Nanobody mutations against a Chloroflexota carboxymuconolactone decarboxylase-like domain-containing protein

The target was a carboxymuconolactone decarboxylase-like domain-containing protein from Chloroflexota.

Target sequence: MPSQFDKGLEMRKSVLGEEYVEESFARATDFDRPFQEFITENAWGGVWTRGPLDKKTKSLITLSVLVALRAEGEIGLHTRGAINNGVTPDEIVSLLIHASAYAGVPAAVSSIKIVKKTLQDMGELPS

Starting nanobody, numbered sequentially along the chain: QVQLQESGGGSVQAGGSLTLSCAASGYTSSRYFMGWFRQAPGKENEGVAAIGSSGVIITYADSVKGRFTISRDNAKDTVYLRMNSLKPEDTAIYYCASARFPFSRSRYVDYWGQGTQVTVSS

Predicted structure:
């Protein structure tokens, strides 16, 4: 039977991409390997696997929280994850417009720059 | 629950070629790094090659670079080690290995196969 870590690895790779996750694991050293194991097991295996919200909805929630926290280092990654989960670019723009009312226009402005660049890099928008 | 089964070992003359296979079963084997270690008589266990589930992250020991090629068929849950230009010093028991992280040391391996003998005669 798969462990919670194994379920988490499956989920993490399905959302963020297999190559990206493997690259993250490849860069880990003895210093941060325990952190990579922890987030894979607990966040991905313990949280992302819970219903009733599907992966698409969870990606919209995650991205909205990152916008509100101004966690700009994570926004590009989770934009890619949202696209992988079936979120459309128009839905992300709608999310940012909505977030501007609750997290402030400056947070949305900063976030849309990162989102746009990420989508262009993925070929989802013209350069 | 993860099981690793090697095949393809045997005897060959120096300069010859062999291909090792390792069939994996179990939920996580297709998502883990997979690869090969070897242990020659009187020597420490040596990481030979490893490959990630995407096929993009590949590592080789310096002693085998240019001669050995690792590849992976996720549809069959099988990893292959094509060994060309074999030398007597390649004589060893070759162990299939599976790990969460890329491995260069045996202590990072999560699952081991039983091993297959490769003998290279001069």
């Amino acid at each position: 039977m798969p462990s919670q870590f194994d379920k988490g690895l499956e989920m993490r790779k399905s959302v963020l991409g297999e190559e990206y996750v493997e690259e993250s694991f490849a860069r880990a050293t003895d210093f941060d390997r325990p952190f990579q194991e922890f987030i894979t097991e607990n966040a991905w295996g313990g949280v992302w696997t819970r219903g009733p919200l599907d992966k698409k909805t969870k990606s919209l929630i995650t991205l909205s929280v990152l916008v509100a926290l101004r966690a700009e280092g994570e926004i590009g990654l989770h934009t890619r994850g949202a696209i992988n989960n079936g979120v459309t670019p128009d839905e992300i723009v709608s999310l940012l417009i909505h977030a501007s009312a609750y997290a402030g226009v400056p947070a949305a402005v900063s976030s849309i720059k990162i989102v746009k660049k990420t989508l262009q890099d993925m070929g989802e928008l013209p350069s | 629950q993860v099981q690793l089964q090697e095949s393809g070992g045997g005897s060959v003359q120096a300069g010859g070629s062999l291909t090792l296979s390792c069939a994996a079963s179990g939920y996580t084997s297709s998502r883990y790094f997979m690869g090969w270690f070897r242990q020659a008589p009187g020597k420490e266990n040596e990481g030979v090659a490893a490959i990630g589930s995407s096929g993009v992250i590949i590592t080789y020991a310096d002693s085998v670079k240019g001669r050995f090629t690792i590849s992976r068929d996720n549809a069959k849950d099988t990893v292959y080690l094509r060994m060309n230009s074999l030398k007597p010093e390649d004589t060893a028991i070759y162990y299939c290995a599976s790990a969460r992280f890329p491995f260069s040391r045996s202590r990072y391996v999560d699952y081991w196969g039983q091993g297959t003998q490769v003998t290279v005669s001069s």

All structures and binding effects described here were computed, and none was measured.

(1) The first variant combined Tyr27Met, Phe101Leu and Tyr108Trp, and ranked lower than the starting design. In CDR1, Tyr27 had rested on target Pro2. In CDR3, Phe101 had nestled among target Phe25, Ala28, Arg33, Gln36 and Glu37, while Tyr108 lay against target Arg33 and hydrogen-bonded to Asp30. No reliable complex emerged, and the three effects could not be separated.

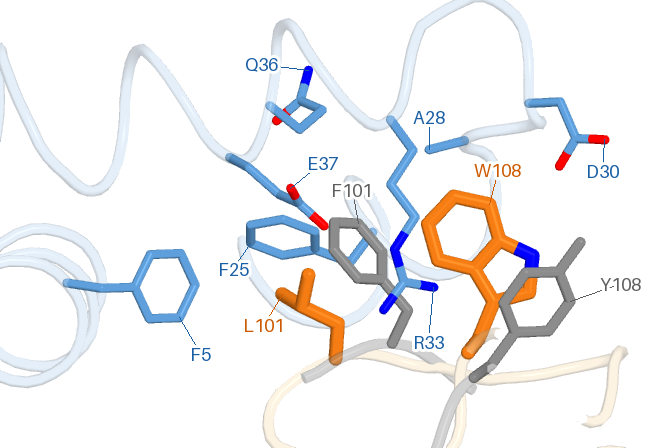
Phe101Leu and Tyr108Trp near target Phe25, Asp30, Arg33 and Glu37, with old side chains gray, new ones orange and target residues blue. Dashes in these pictures mark polar contacts in a single prediction; some don't hold up in repeat predictions, and the text doesn't count them.

(2) Arg105Lys, in CDR3, raised the predicted affinity and gave a new incumbent. Neither side chain touched the target consistently, so local contacts did not explain the gain. Elsewhere, binder Tyr32 gained packing against target Asp6, and binder Ser54 against target Glu19.

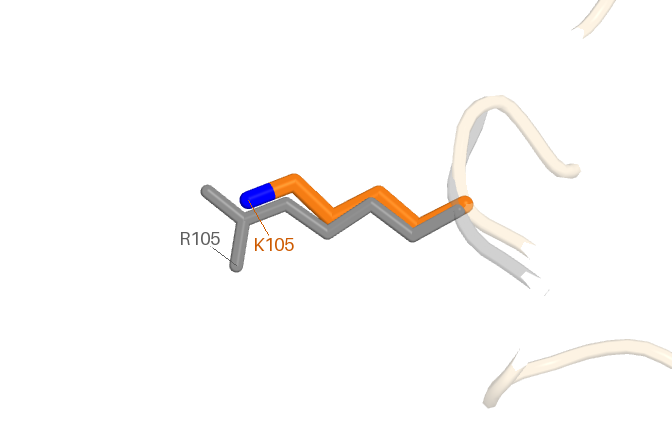
Arg105Lys, with no target residue near enough to be drawn.

(3) Together, Ser30Leu, Tyr32Phe and Ile57Pro were strongly disfavored by the calculation. In CDR1, Ser30 had lacked a stable partner, whereas Tyr32 had touched target Leu9 and hydrogen-bonded to Asp6. Ile57 in CDR2 had lain against target Glu22 and Glu23. The variant could not be placed with confidence; losing the tyrosine hydroxyl or constraining the backbone with proline may have contributed.

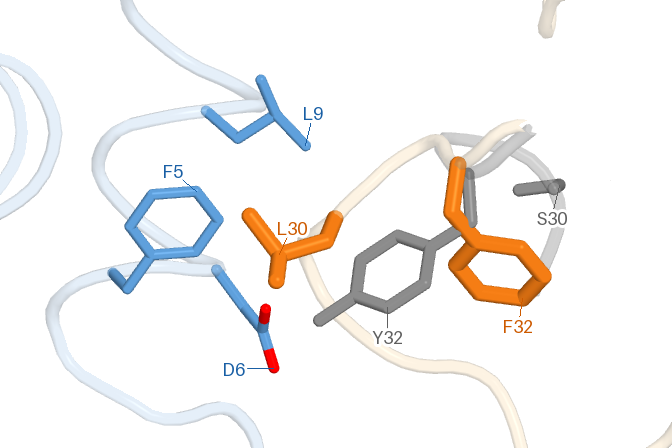
Tyr32Phe and Ser30Leu overlaid on the earlier pose, beside target Phe5, Asp6 and Leu9.

(4) Ser53Asn ranked far lower than the incumbent. This CDR2 serine had hydrogen-bonded to target Lys13, Glu18 and Glu22, with a backbone hydrogen bond to Glu22 as well. The longer amide may have fitted that polar cluster poorly in this sequence background, but the model was too uncertain to show how.

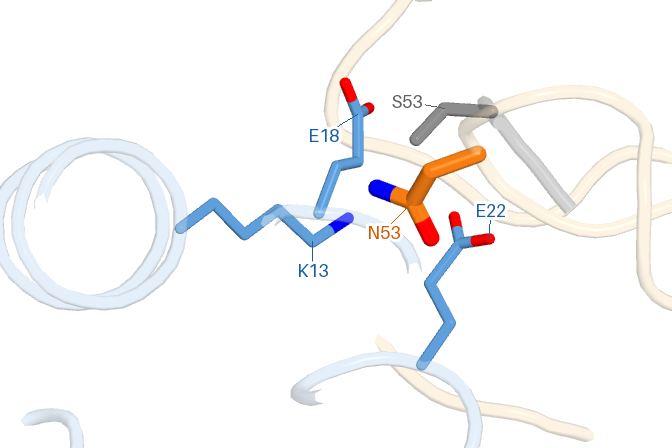
Ser53Asn superimposed on the earlier pose, with target Lys13, Glu18 and Glu22.

(5) With Phe33Val, predicted affinity fell sharply. The CDR1 ring had leaned on target Glu22, and the variant had no dependable binding mode. A short, branched valine probably could not cover the same patch of helix.

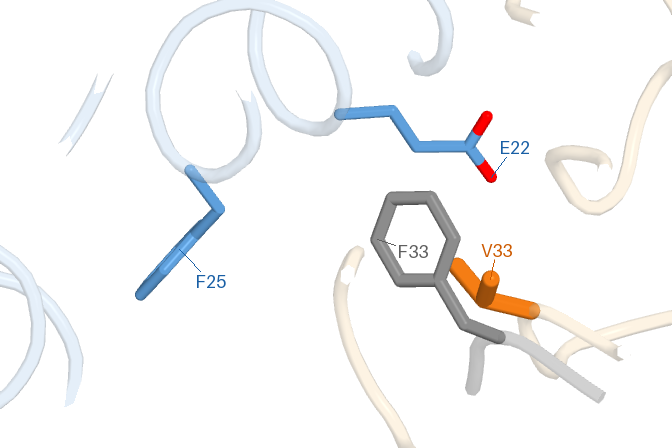
Phe33Val beside target Glu22 and Phe25.

(6) Gly52Thr was computed to be highly unfavorable. The CDR2 glycine had only grazed target Glu22, and the variant's placement was uncertain. There may have been no room for a side chain, or the loop may have needed backbone angles best suited to glycine.

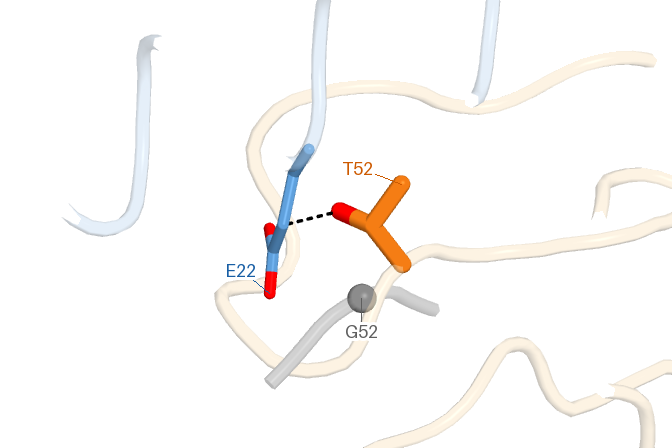
Gly52Thr next to target Glu22.

(7) Pro102Phe was predicted to be deleterious. The CDR3 proline had sat against target Phe25 and Ala26, and no trustworthy contacts could be assigned to its replacement. Both residues are nonpolar, so proline's compact shape or its restraint on the loop presumably mattered.

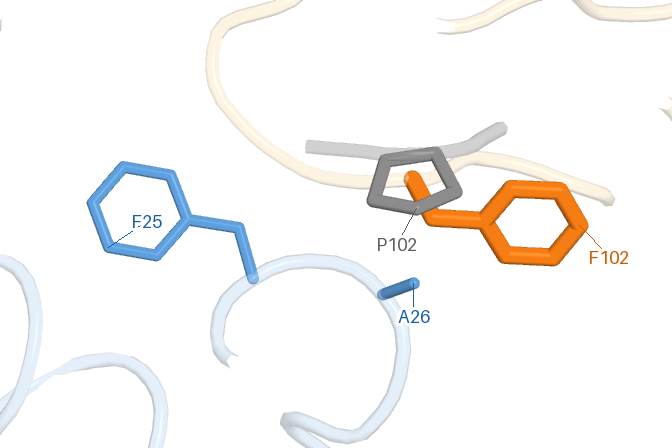
Pro102Phe with target Phe25 and Ala26.

(8) Tyr32Lys was favored by the calculation and joined Arg105Lys in the incumbent. The CDR1 tyrosine's hydrogen bond to target Asp6 and its packing against Asp6 and Leu9 gave way to a salt bridge with Asp6, suggesting that a complementary charge suited this acidic site better than a ring. CDR3 also adjusted: Pro102 gained a backbone hydrogen bond to target Arg33, Lys105 formed a salt bridge with target Asp30, and Tyr108 traded its hydrogen bond to that aspartate for packing against target Glu37. Binder Tyr27 and Ser54 lost contact with target Asp6 and Glu19, respectively.

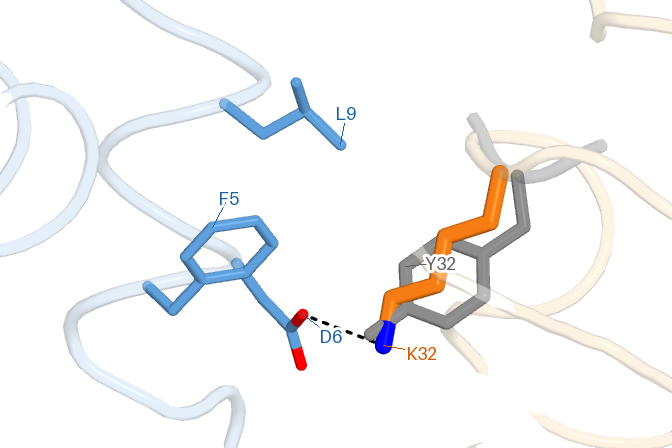
Tyr32Lys near target Phe5, Asp6 and Leu9.

(9) Tyr108Met lowered the predicted affinity steeply. Where the CDR3 tyrosine had lain across target Arg33 and Glu37, methionine merely brushed Arg33. The backbone hydrogen bond from binder Pro102 to target Arg33 and the salt bridge from binder Lys105 to target Asp30 also disappeared, so the broad, rigid ring may have braced the surrounding loop.

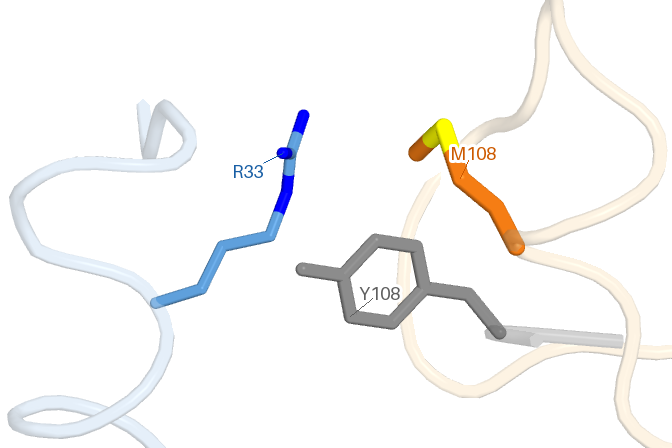
Tyr108Met beside target Arg33, with the previous binder overlaid on the new pose.

(10) A variant carrying Phe33Val, Ser53Asp and Arg107Lys ranked far lower. It yielded no credible complex to compare with the incumbent, where binder Phe33 touched target Glu22, Ser53 bonded to target Lys13, Glu18 and Glu22, and Arg107 in CDR3 formed a salt bridge with target Glu37. Phe33Val had already been disfavored alone, and an aspartate beside the glutamates could have added repulsion, though the individual contributions were unresolved.

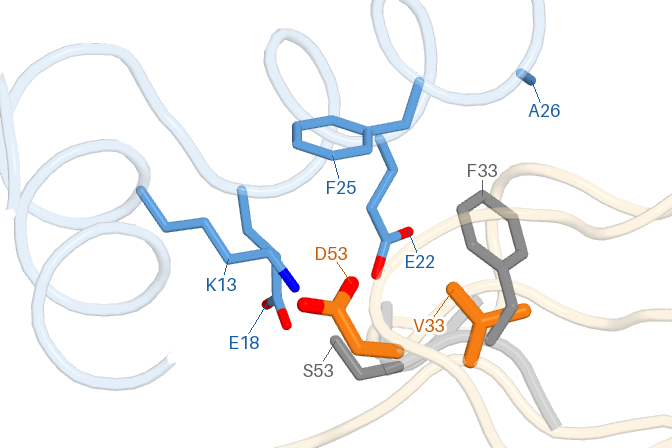
Ser53Asp and Phe33Val placed on the earlier pose, with target Lys13, Glu18, Glu22 and Phe25.

(11) The combination of Tyr27Trp, Phe101Ile and Lys105Arg was predicted to be strongly deleterious. In the incumbent, Tyr27 touched target Pro2 and hydrogen-bonded to Glu10, Phe101 occupied the site around target Phe25 and Arg33, and Lys105 paired with target Asp30. The new contacts could not be established. Loss of the ring at position 101, shared with the first variant, was one plausible cause.

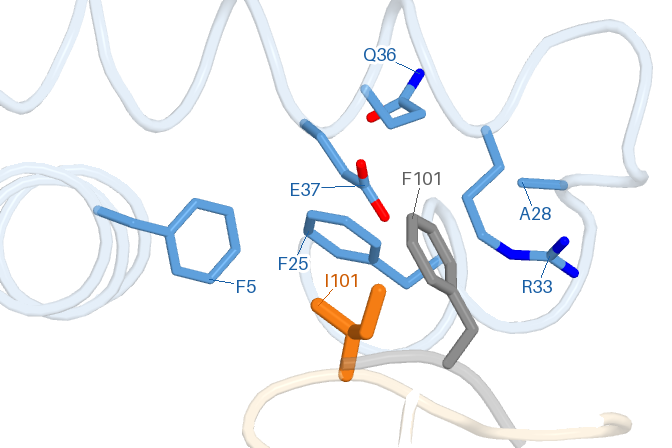
Phe101Ile among target Phe25, Ala28, Arg33, Gln36 and Glu37.

(12) Tyr27Phe was predicted to be roughly neutral, and the incumbent was retained. The contact with target Pro2 and the hydrogen bond to Glu10 were lost, while binder Ser30 settled against that glutamate. Either the tyrosine's interactions were worth little or the new contact compensated.

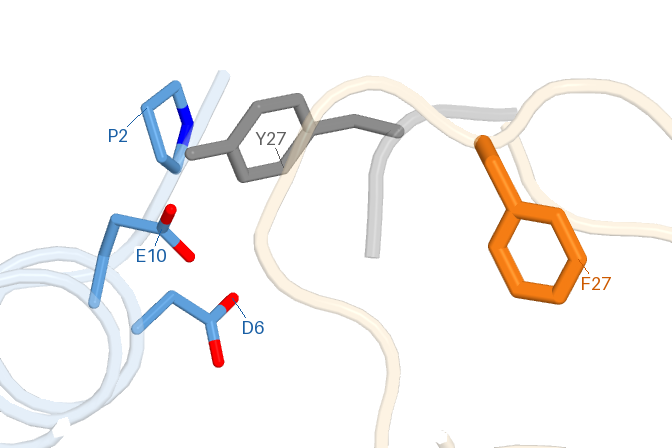
Tyr27Phe near target Pro2, Asp6 and Glu10.

(13) The calculation heavily disfavored Phe33Asp, Gly52Ala and Phe101Arg in combination. Binder Phe33 and, marginally, Gly52 had touched target Glu22, while Phe101 had lain against target Phe25, Arg33 and their neighbors. An aspartate near Glu22 and an arginine near Arg33 could each have met repulsion, and alanine could have crowded CDR2, but without a reliable structure these remained conjectures.

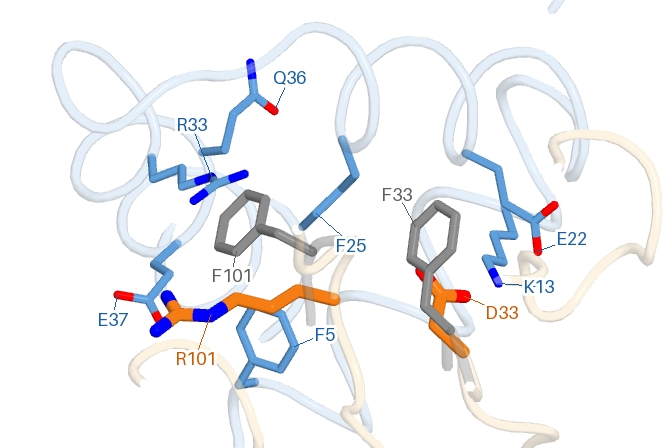
Phe101Arg and Phe33Asp overlaid on the earlier pose, with target Glu22, Phe25, Arg33 and Glu37.

(14) With Arg31Lys, Ser53Asn and Ile57Val, predicted affinity rose, and all three entered the incumbent. In CDR1, Lys31 preserved the backbone hydrogen bond to target Lys13. In CDR2, Asn53 kept the hydrogen bond to target Glu18 and the backbone bond to Glu22, gained packing against Glu18, and lost serine's other hydrogen bonds. Val57 still touched target Glu22 and Glu23 but no longer reached Glu19. Since Ser53Asn alone had ranked far lower, its effect appeared to depend on context, perhaps the two accompanying mutations or the intervening Tyr32Lys. The contacts did not reveal the source of the gain.

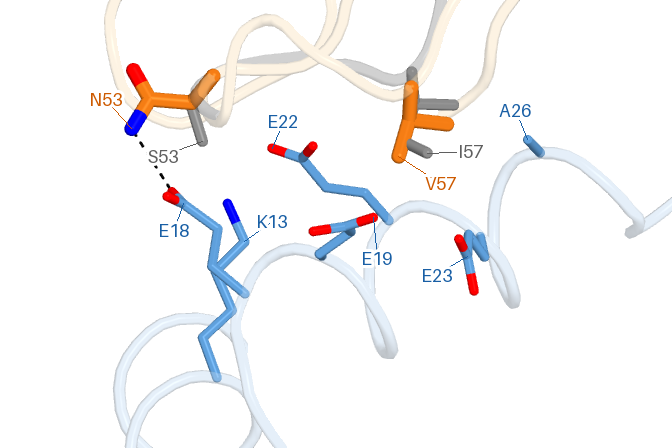
Ser53Asn and Ile57Val beside target Lys13, Glu18, Glu19, Glu22 and Glu23.

(15) Gly52Arg was computed to be very unfavorable. Although the glycine lay just within reach of target Glu22, a potential salt-bridge partner, arginine gave no convincing complex. As with threonine, limited space or backbone strain was a likely explanation.

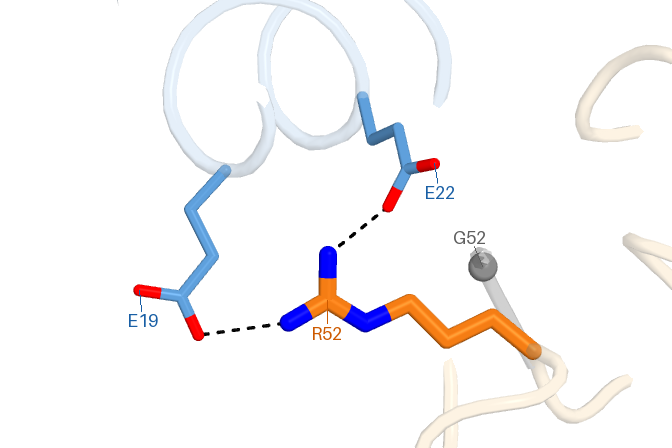
Gly52Arg near target Glu19 and Glu22.

The best design overall was variant 14, carrying Arg31Lys, Tyr32Lys, Ser53Asn, Ile57Val and Arg105Lys. It ranked far higher than the starting nanobody, and its interface was predicted with moderate confidence.

Final sequence: QVQLQESGGGSVQAGGSLTLSCAASGYTSSKKFMGWFRQAPGKENEGVAAIGNSGVVITYADSVKGRFTISRDNAKDTVYLRMNSLKPEDTAIYYCASARFPFSKSRYVDYWGQGTQVTVSS

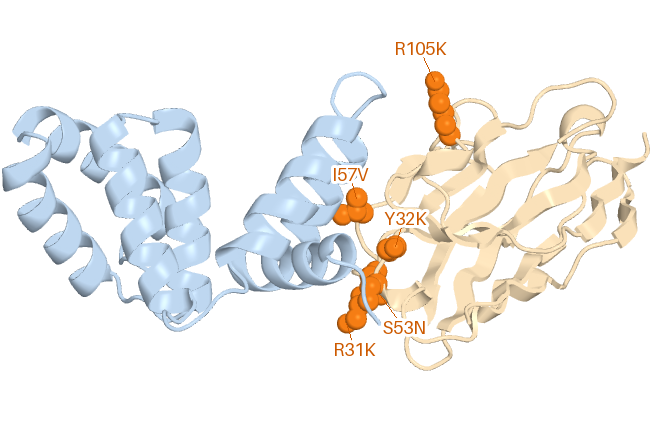
The whole final complex, with the target pale blue, the binder pale orange and side chains that differ from the start as orange spheres.

Against this largely helical, acidic surface, the predictions favored well-placed positive charges: binder Lys32 opposite target Asp6, and Lys105, which came to pair with target Asp30. Along the target's Glu18 to Glu23 stretch, the preferred CDR2 offered neutral hydrogen-bonding residues, Asn53 and Ser54, and compact nonpolar ones, Val56 and Val57. Asn53 was favored only in combination, and positions 54 and 56 were never varied. Neither was binder Arg100, which touched target Phe5 and formed a salt bridge with Glu37.

The predictions also favored keeping the binder's rings: Phe33 against target Glu22 and Phe25, Pro102 against target Ala26, and Tyr108 across target Arg33 and Glu37. Binder Phe101 probably belonged with them, although it was only changed alongside other residues, whereas the hydroxyl of Tyr27 appeared dispensable. The changes to avoid, by these calculations, were aliphatic replacements for the central aromatics, a bulky residue in place of Pro102, and a side chain at Gly52, even one of complementary charge.